# Reshaping a nanobody against a thioredoxin-like protein

The target was a protein containing a thioredoxin-like fold, possibly just one domain of a larger chain. Its binding site combined loop residues with parts of nearby helices, and the binder was a nanobody.

Target sequence: MSEESEKYEIIMLTQDGCGHCANAKNILKEKIDSGKIIVMDVIKDNQALDLANKYNVRGVPAIILKDKVTQLTESCELSLDGSKIVCKDKEVKL

Starting nanobody: EVQLVESGGGVVQPGGSLRLSCAASGSGRGFDISAWYRQAPGKQRELVALIDDNGNTESADSVKGRFTISRVNAKDTVYLQMNSLRPEDTALYYCYMSSDRSPIIEFYWGQGTLVTVSS

This is the structural model for those sequences.
Amino acid sequence: MSEESEKYEIIMLTQDGCGHCANAKNILKEKIDSGKIIVMDVIKDNQALDLANKYNVRGVPAIILKDKVTQLTESCELSLDGSKIVCKDKEVKL
Amino acid sequence: EVQLVESGGGVVQPGGSLRLSCAASGSGRGFDISAWYRQAPGKQRELVALIDDNGNTESADSVKGRFTISRVNAKDTVYLQMNSLRPEDTALYYCYMSSDRSPIIEFYWGQGTLVTVSS
């Protein structure tokens, strides 16, 4: 995991049965297993559903990115190859 | 644009039955997962039942044996048959559907239909 990503708490919102989510989980397996990326299911986890509603997330897989210092939180997209998180005004290398 | 419209809510006595319907309007694109959620006053929203694109179903333990989810793909309609209703089933019931829009799955919500089980 890059130094850039260490600044953030990273939640990946997913849905069971989603092929795109399964691919993302596979690519990011080491980071998920180590606890560096937390995976939540928008169908089964109320917390994930609340995050999706709060940040107007309409599709999965999606990223909730929280700055550890400022606590500023935003929704972002995962790049197709899983190498970076793409937000409105920034990218975060994984 | 896809809109989900729930219907079938109402007031019913304990032990009664209701059938909720959720219809997707707009261009049909097949749905992967459909589900029903509920939210009682002062409580968090909870998943009640889901049905996947293969027709497999799951239900919350609190409603197993009493509620059955089903889907009619030709009409893009999802049903929740609710039997043996109890006062604790009183809630606003929401419909959920997801659609594959590669490279993401998009999901949609209804506005809810109220079920009141009078005690």

Numbering is sequential along each chain and follows no antibody scheme. All structures and binding outcomes here were computed, not measured.

The site included target Q15, C18, V42 to K44, V57 to P61 and L80 in loops, with H20, N46, L49 and N53 in helices. The nanobody's CDR3 loop ran past target H20 and formed backbone hydrogen bonds with R58 and V60, while its framework met target I43 and L49. Each step made one substitution in the current lead, initially the starting nanobody, and was compared with that lead.

## Step 1: F107->E

With F107->E in place, the target was predicted to be engaged less well. In CDR3, F107 had rested against target A52, V57, R58 and G59, with a backbone hydrogen bond to R58. The variant could not be placed reliably, so its contacts were unknown. Burying a charge on this largely nonpolar patch was probably costly, and F107 stayed.

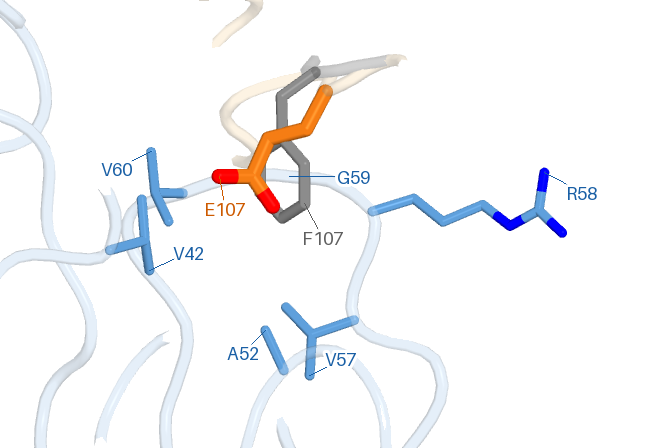
F107->E laid onto the earlier design's pose near target V57 to V60, with the old side chain gray, the new one orange and target residues blue. Only one of the repeated predictions is pictured each time, with dashes for its possible hydrogen bonds; some don't hold up in repeat predictions, and the text doesn't count them.

## Step 2: Y96->A

In a word, the prediction for Y96->A was neutral. Y96, in CDR3, had hydrogen-bonded to target Q15 and touched I43, whereas alanine made no lasting contact. Binder W109 gained target N53, and binder P103 lost L80. These shifts did not clearly explain why losing the tyrosine was tolerated. The current lead kept Y96.

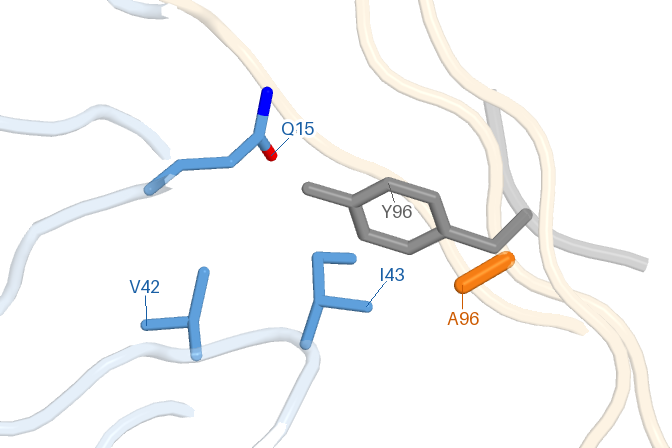
Y96->A beside target Q15, V42 and I43.

## Step 3: S102->G

The S102->G variant's interaction was predicted to keep the strength of the current lead's. This CDR3 serine had only grazed target H20. Glycine formed a backbone hydrogen bond to H20, but binder P103 lost its own, along with its contact to target L80, while binder I33 reached target I43. Gains and losses may have cancelled, and serine stayed.

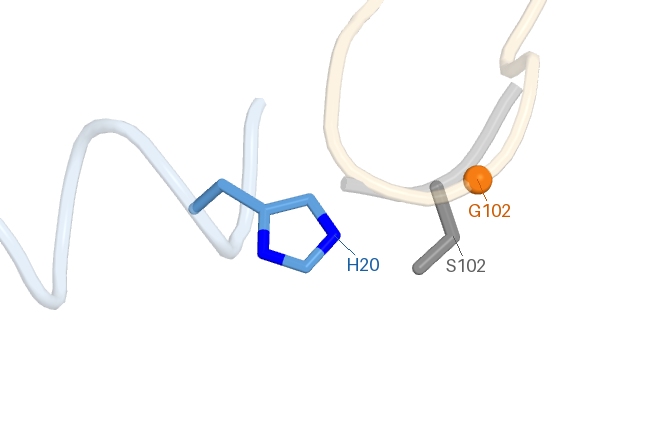
S102->G beside target H20.

## Step 4: E58->Y

For E58->Y, predicted binding stayed put. Binder E58, in CDR2, only brushed target K44 in this design, and tyrosine found no consistent partner. There was apparently little to lose at this stage, and glutamate was retained.

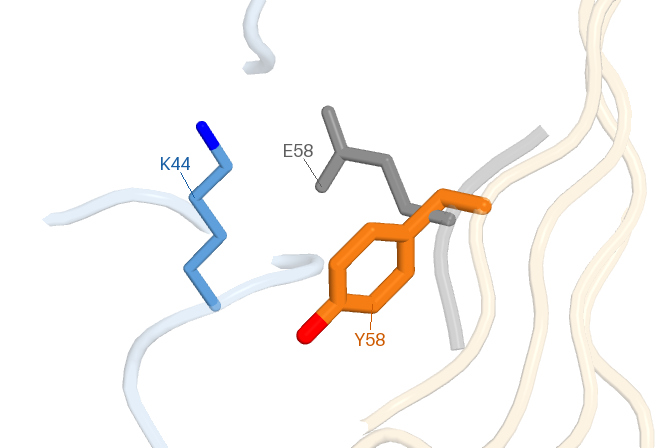
E58->Y near target K44.

## Step 5: S102->V

The model estimated that S102->V left binding about the same. Valine turned serine's glancing encounter with target H20 into a packing contact. Simply adding nonpolar surface there seemed insufficient, and the substitution was not adopted.

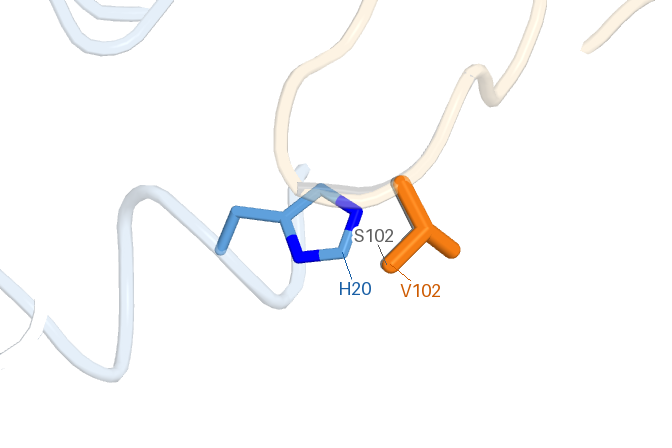
S102->V beside target H20.

## Step 6: I104->Y

The binder bearing I104->Y was predicted to hold the target about as well as the current lead. In CDR3, I104 lay against target V60, and tyrosine covered G59 as well. The position evidently had room for a ring but drew no clear benefit from it, so isoleucine stayed.

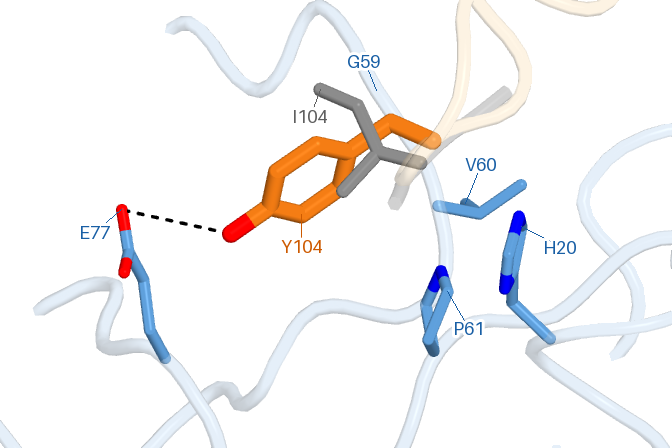
I104->Y near target G59, V60 and P61.

## Step 7: F107->L

With F107->L in place, modelled engagement of the target improved. Leucine kept the backbone hydrogen bond to target R58 and the contacts with R58 and G59, but exchanged A52 and V57 for V42 and V60. Binder P103 lost its hydrogen bond to target H20. A flexible aliphatic side chain probably suited these valines better than a flat ring did. This variant became the current lead.

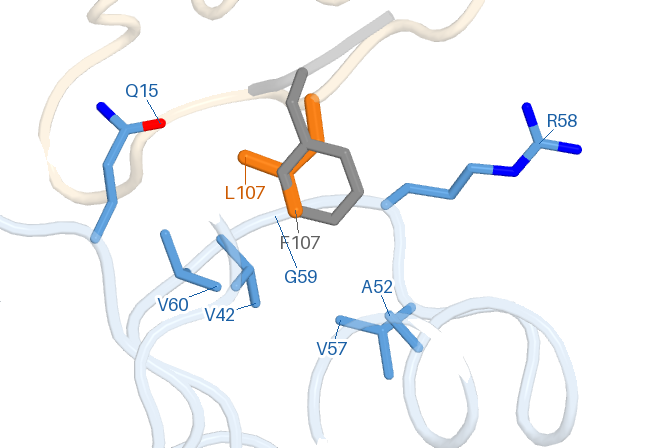
F107->L among target V42, A52 and V57 to V60.

## Step 8: L107->M

The computed verdict on L107->M was neutral. Methionine preserved leucine's contacts and also reached target V57. Its similar performance supported the idea that this patch suited aliphatic side chains of about this size. L107 remained.

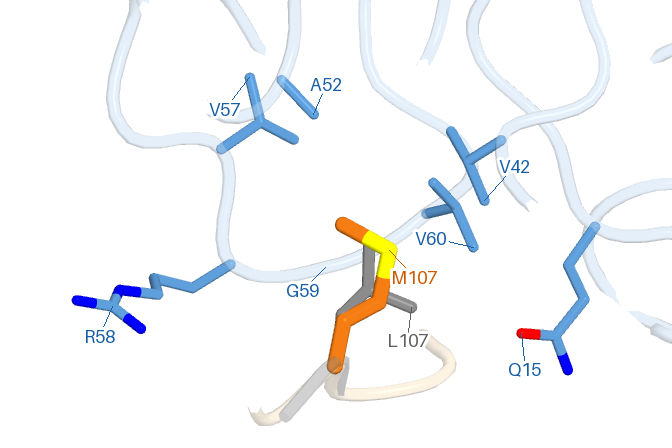
L107->M among target V42 and V57 to V60.

## Step 9: S102->P

The S102->P variant's interaction gained predicted strength over the current lead's. Proline settled against target H20, which serine had hardly reached, while binder L47 lost contact with target I43. Valine had also met H20 without benefit, so the likelier explanation was that proline's ring restrained the loop in a useful shape. P102 was carried forward.

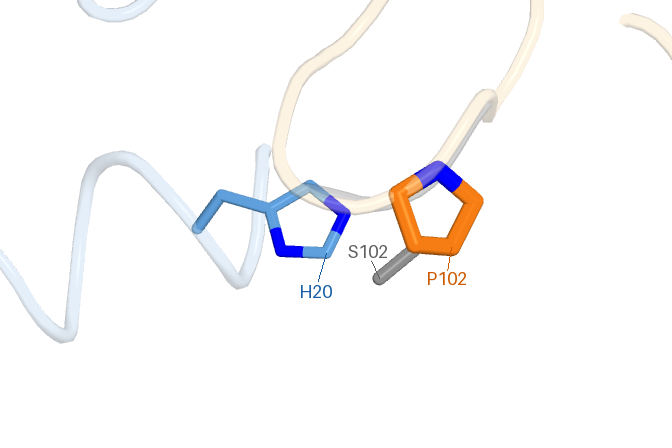
S102->P beside target H20.

## Step 10: P103->V

For P103->V, predicted binding fell sharply. This CDR3 proline had touched target L80. Valine lost that contact, and binder P102 came away from target H20. New backbone hydrogen bonds from binder V103 and R101 to H20, and a contact between binder I105 and target V60, did not compensate. The loop may have depended on proline's rigidity, and P103 stayed.

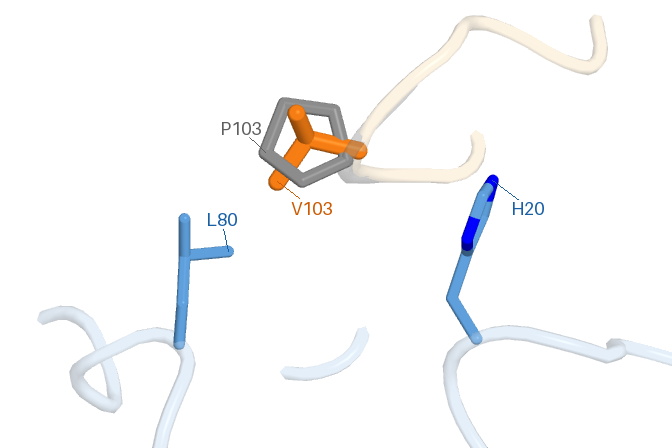
P103->V near target H20 and L80.

## Step 11: I104->V

The model estimated no real change in binding for I104->V. The smaller valine still met target V60 and added G59. As with tyrosine, side-chain size seemed to matter little here, and I104 was kept.

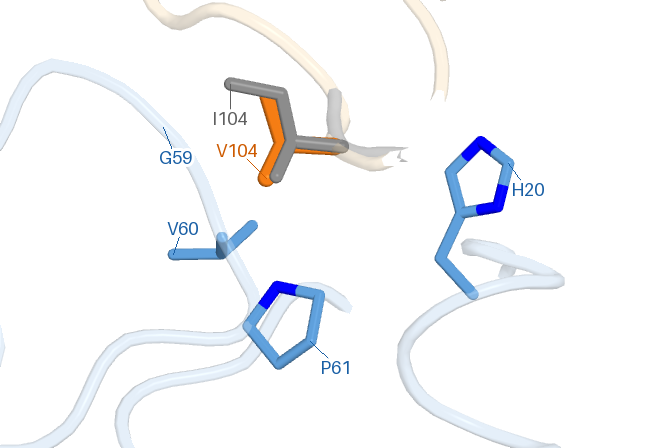
I104->V near target G59, V60 and P61.

## Step 12: I33->F

The binder bearing I33->F was expected to grip the target better than the current lead. In CDR1, isoleucine had contacted target Q15, whereas phenylalanine spanned Q15 and I43. Elsewhere, binder L47 met target K44, binder I104 made a backbone hydrogen bond to H20, and binder I105 moved from H20 to Q15. The larger ring plausibly filled spare space and adjusted the fit. F33 joined the current lead.

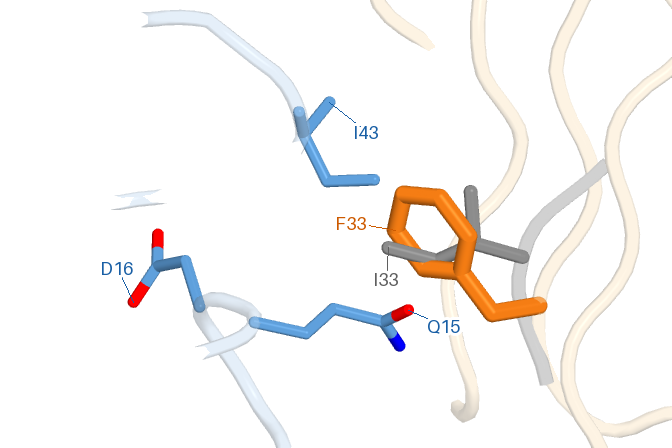
I33->F beside target Q15, D16 and I43.

## Step 13: I104->V

With I104->V tried again, now alongside F33, the target was predicted to be engaged equally well. Valine touched target G59 and V60 but lacked isoleucine's recently acquired backbone hydrogen bond to H20. That bond therefore looked dispensable, although the current lead retained I104.

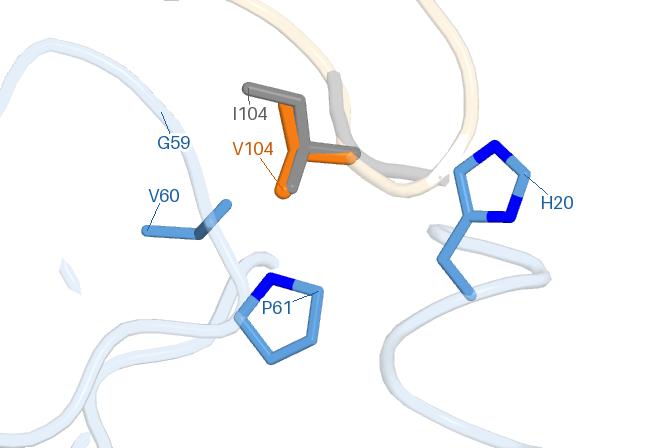
I104->V near target H20, G59 and V60.

## Step 14: P103->V

The forecast for P103->V in this newer background was much worse. Valine kept target L80 this time, and binder V103 and R101 again formed backbone hydrogen bonds to H20. However, binder P102 and I104 lost H20, and binder I105 lost target Q15. Since the large drop occurred with or without the L80 contact, altered loop shape was the more plausible cause. Proline stayed.

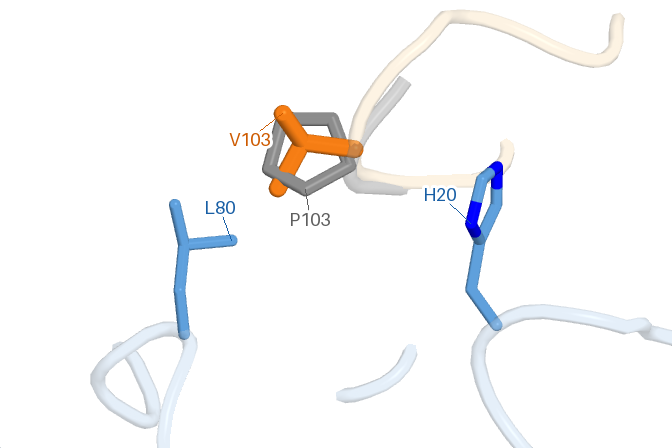
P103->V near target H20 and L80.

## Step 15: P102->E

The P102->E variant's interaction lost predicted strength against the current lead's. Glutamate still lay against target H20, but binder I104 lost its hydrogen bond there, I105 shifted from target Q15 to H20, and L47 left target K44. Much of the arrangement that had arrived with F33 was undone, consistent with proline bracing the loop. P102 was retained.

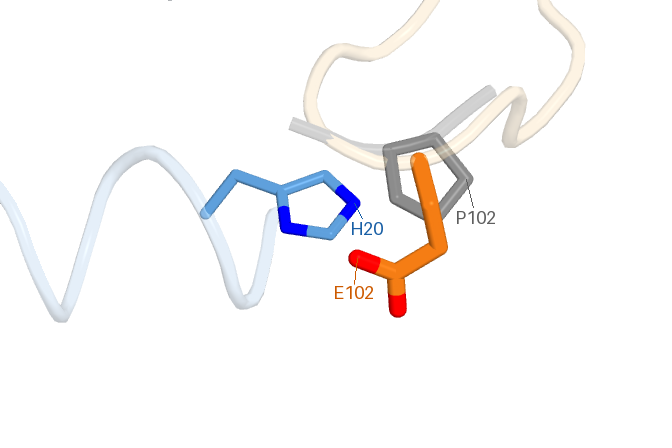
P102->E beside target H20.

## Step 16: I105->L

For I105->L, predicted binding went up. Both residues, at this CDR3 position, contacted target Q15, C18 and V60 and paired with the V60 backbone. A backbone hydrogen bond to target H20 passed from binder I104 to P103. The contacts alone did not explain the gain, though leucine, which branches farther from the backbone, may have fitted more comfortably. This variant became the current lead.

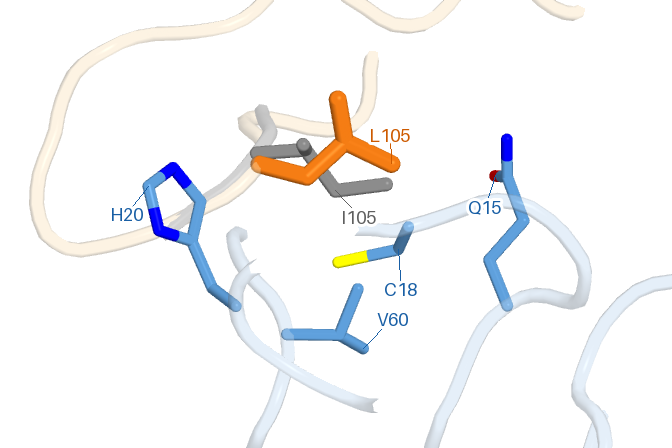
I105->L among target Q15, C18, H20 and V60.

## Step 17: E58->S

The model estimated that E58->S diminished binding. By now binder E58 formed a salt bridge with target K44, which short, uncharged serine could not replace. Binder Y96 gained some packing against target Q15. The contrast with the neutral tyrosine substitution suggested that the charge mattered only once the salt bridge had formed. E58 stayed.

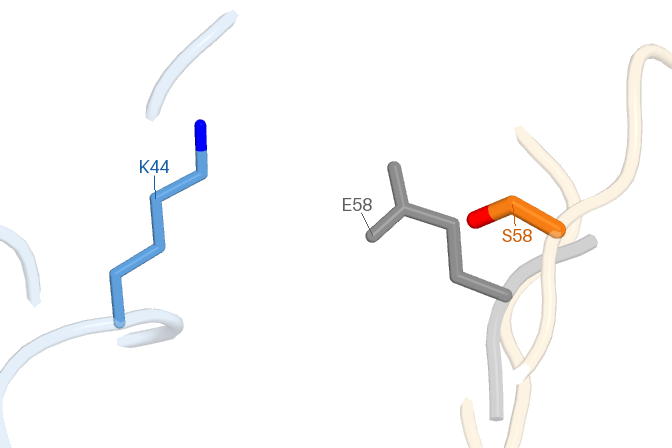
E58->S near target K44.

## Step 18: S98->R

The binder bearing S98->R was predicted to hold the target far less well than the current lead. In CDR3, serine had hydrogen-bonded to target Q15. Arginine instead leaned on Q15 and bonded to the backbone of target D16. Binder F33 lost Q15, the salt bridge from binder E58 to target K44 broke, and binder P103 lost its bond to H20. The long side chain probably crowded the interface, and S98 was kept.

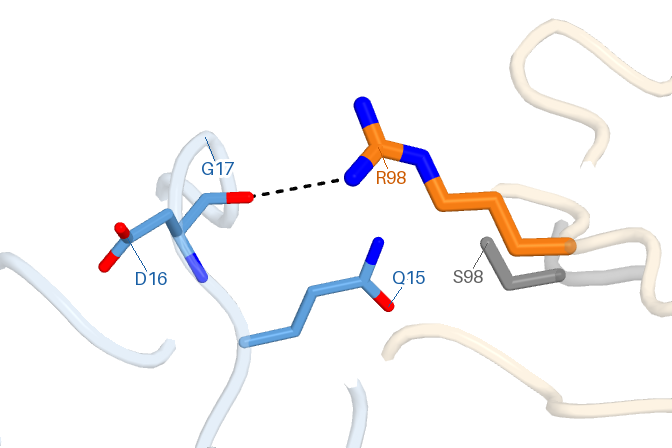
S98->R beside target Q15, D16 and G17.

## The final design

The best design overall came from step 16 and carried I33->F, S102->P, I105->L and F107->L. It was predicted to bind far better than the starting nanobody, with a confidently modelled interface.

Final nanobody: EVQLVESGGGVVQPGGSLRLSCAASGSGRGFDFSAWYRQAPGKQRELVALIDDNGNTESADSVKGRFTISRVNAKDTVYLQMNSLRPEDTALYYCYMSSDRPPILELYWGQGTLVTVSS

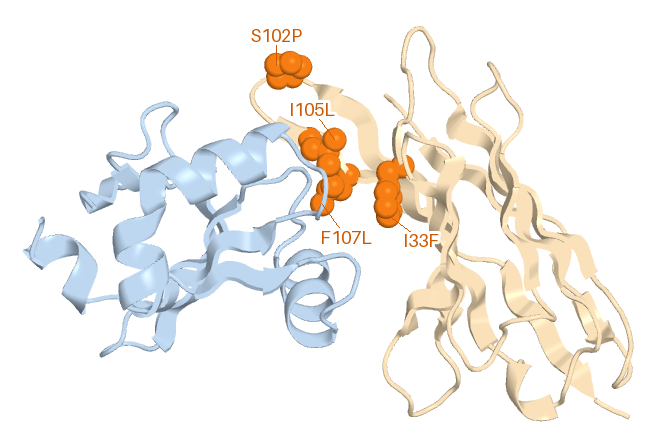
The whole final complex, with the target pale blue, the binder pale orange and side chains that differ from the start as orange spheres.

## What this target wants from a binder

The predictions favored a CDR3 that paired with the backbone of target R58 and V60 and presented aliphatic side chains there: leucine at binder position 105, and leucine or methionine at 107. Near target H20 and L80, they favored prolines at 102 and 103, probably for loop shape. Around target Q15 and I43, they preferred phenylalanine at binder position 33 and a small hydrogen-bonding serine at 98. Glutamate at 58 was favored once it could pair with target K44.

Binder Y37, R45, L47 and W109 covered target I43 and L49, while binder Q44 and D100 hydrogen-bonded to target N46 and H20, respectively, but none was varied. Position 104 tolerated smaller and larger side chains, and Y96 was dispensable in the starting design.

The predictions argued against glutamate at binder position 102 or 107, arginine at 98, valine at 103 and removal of the established salt bridge. Extra contacts alone were a poor guide to what they favored.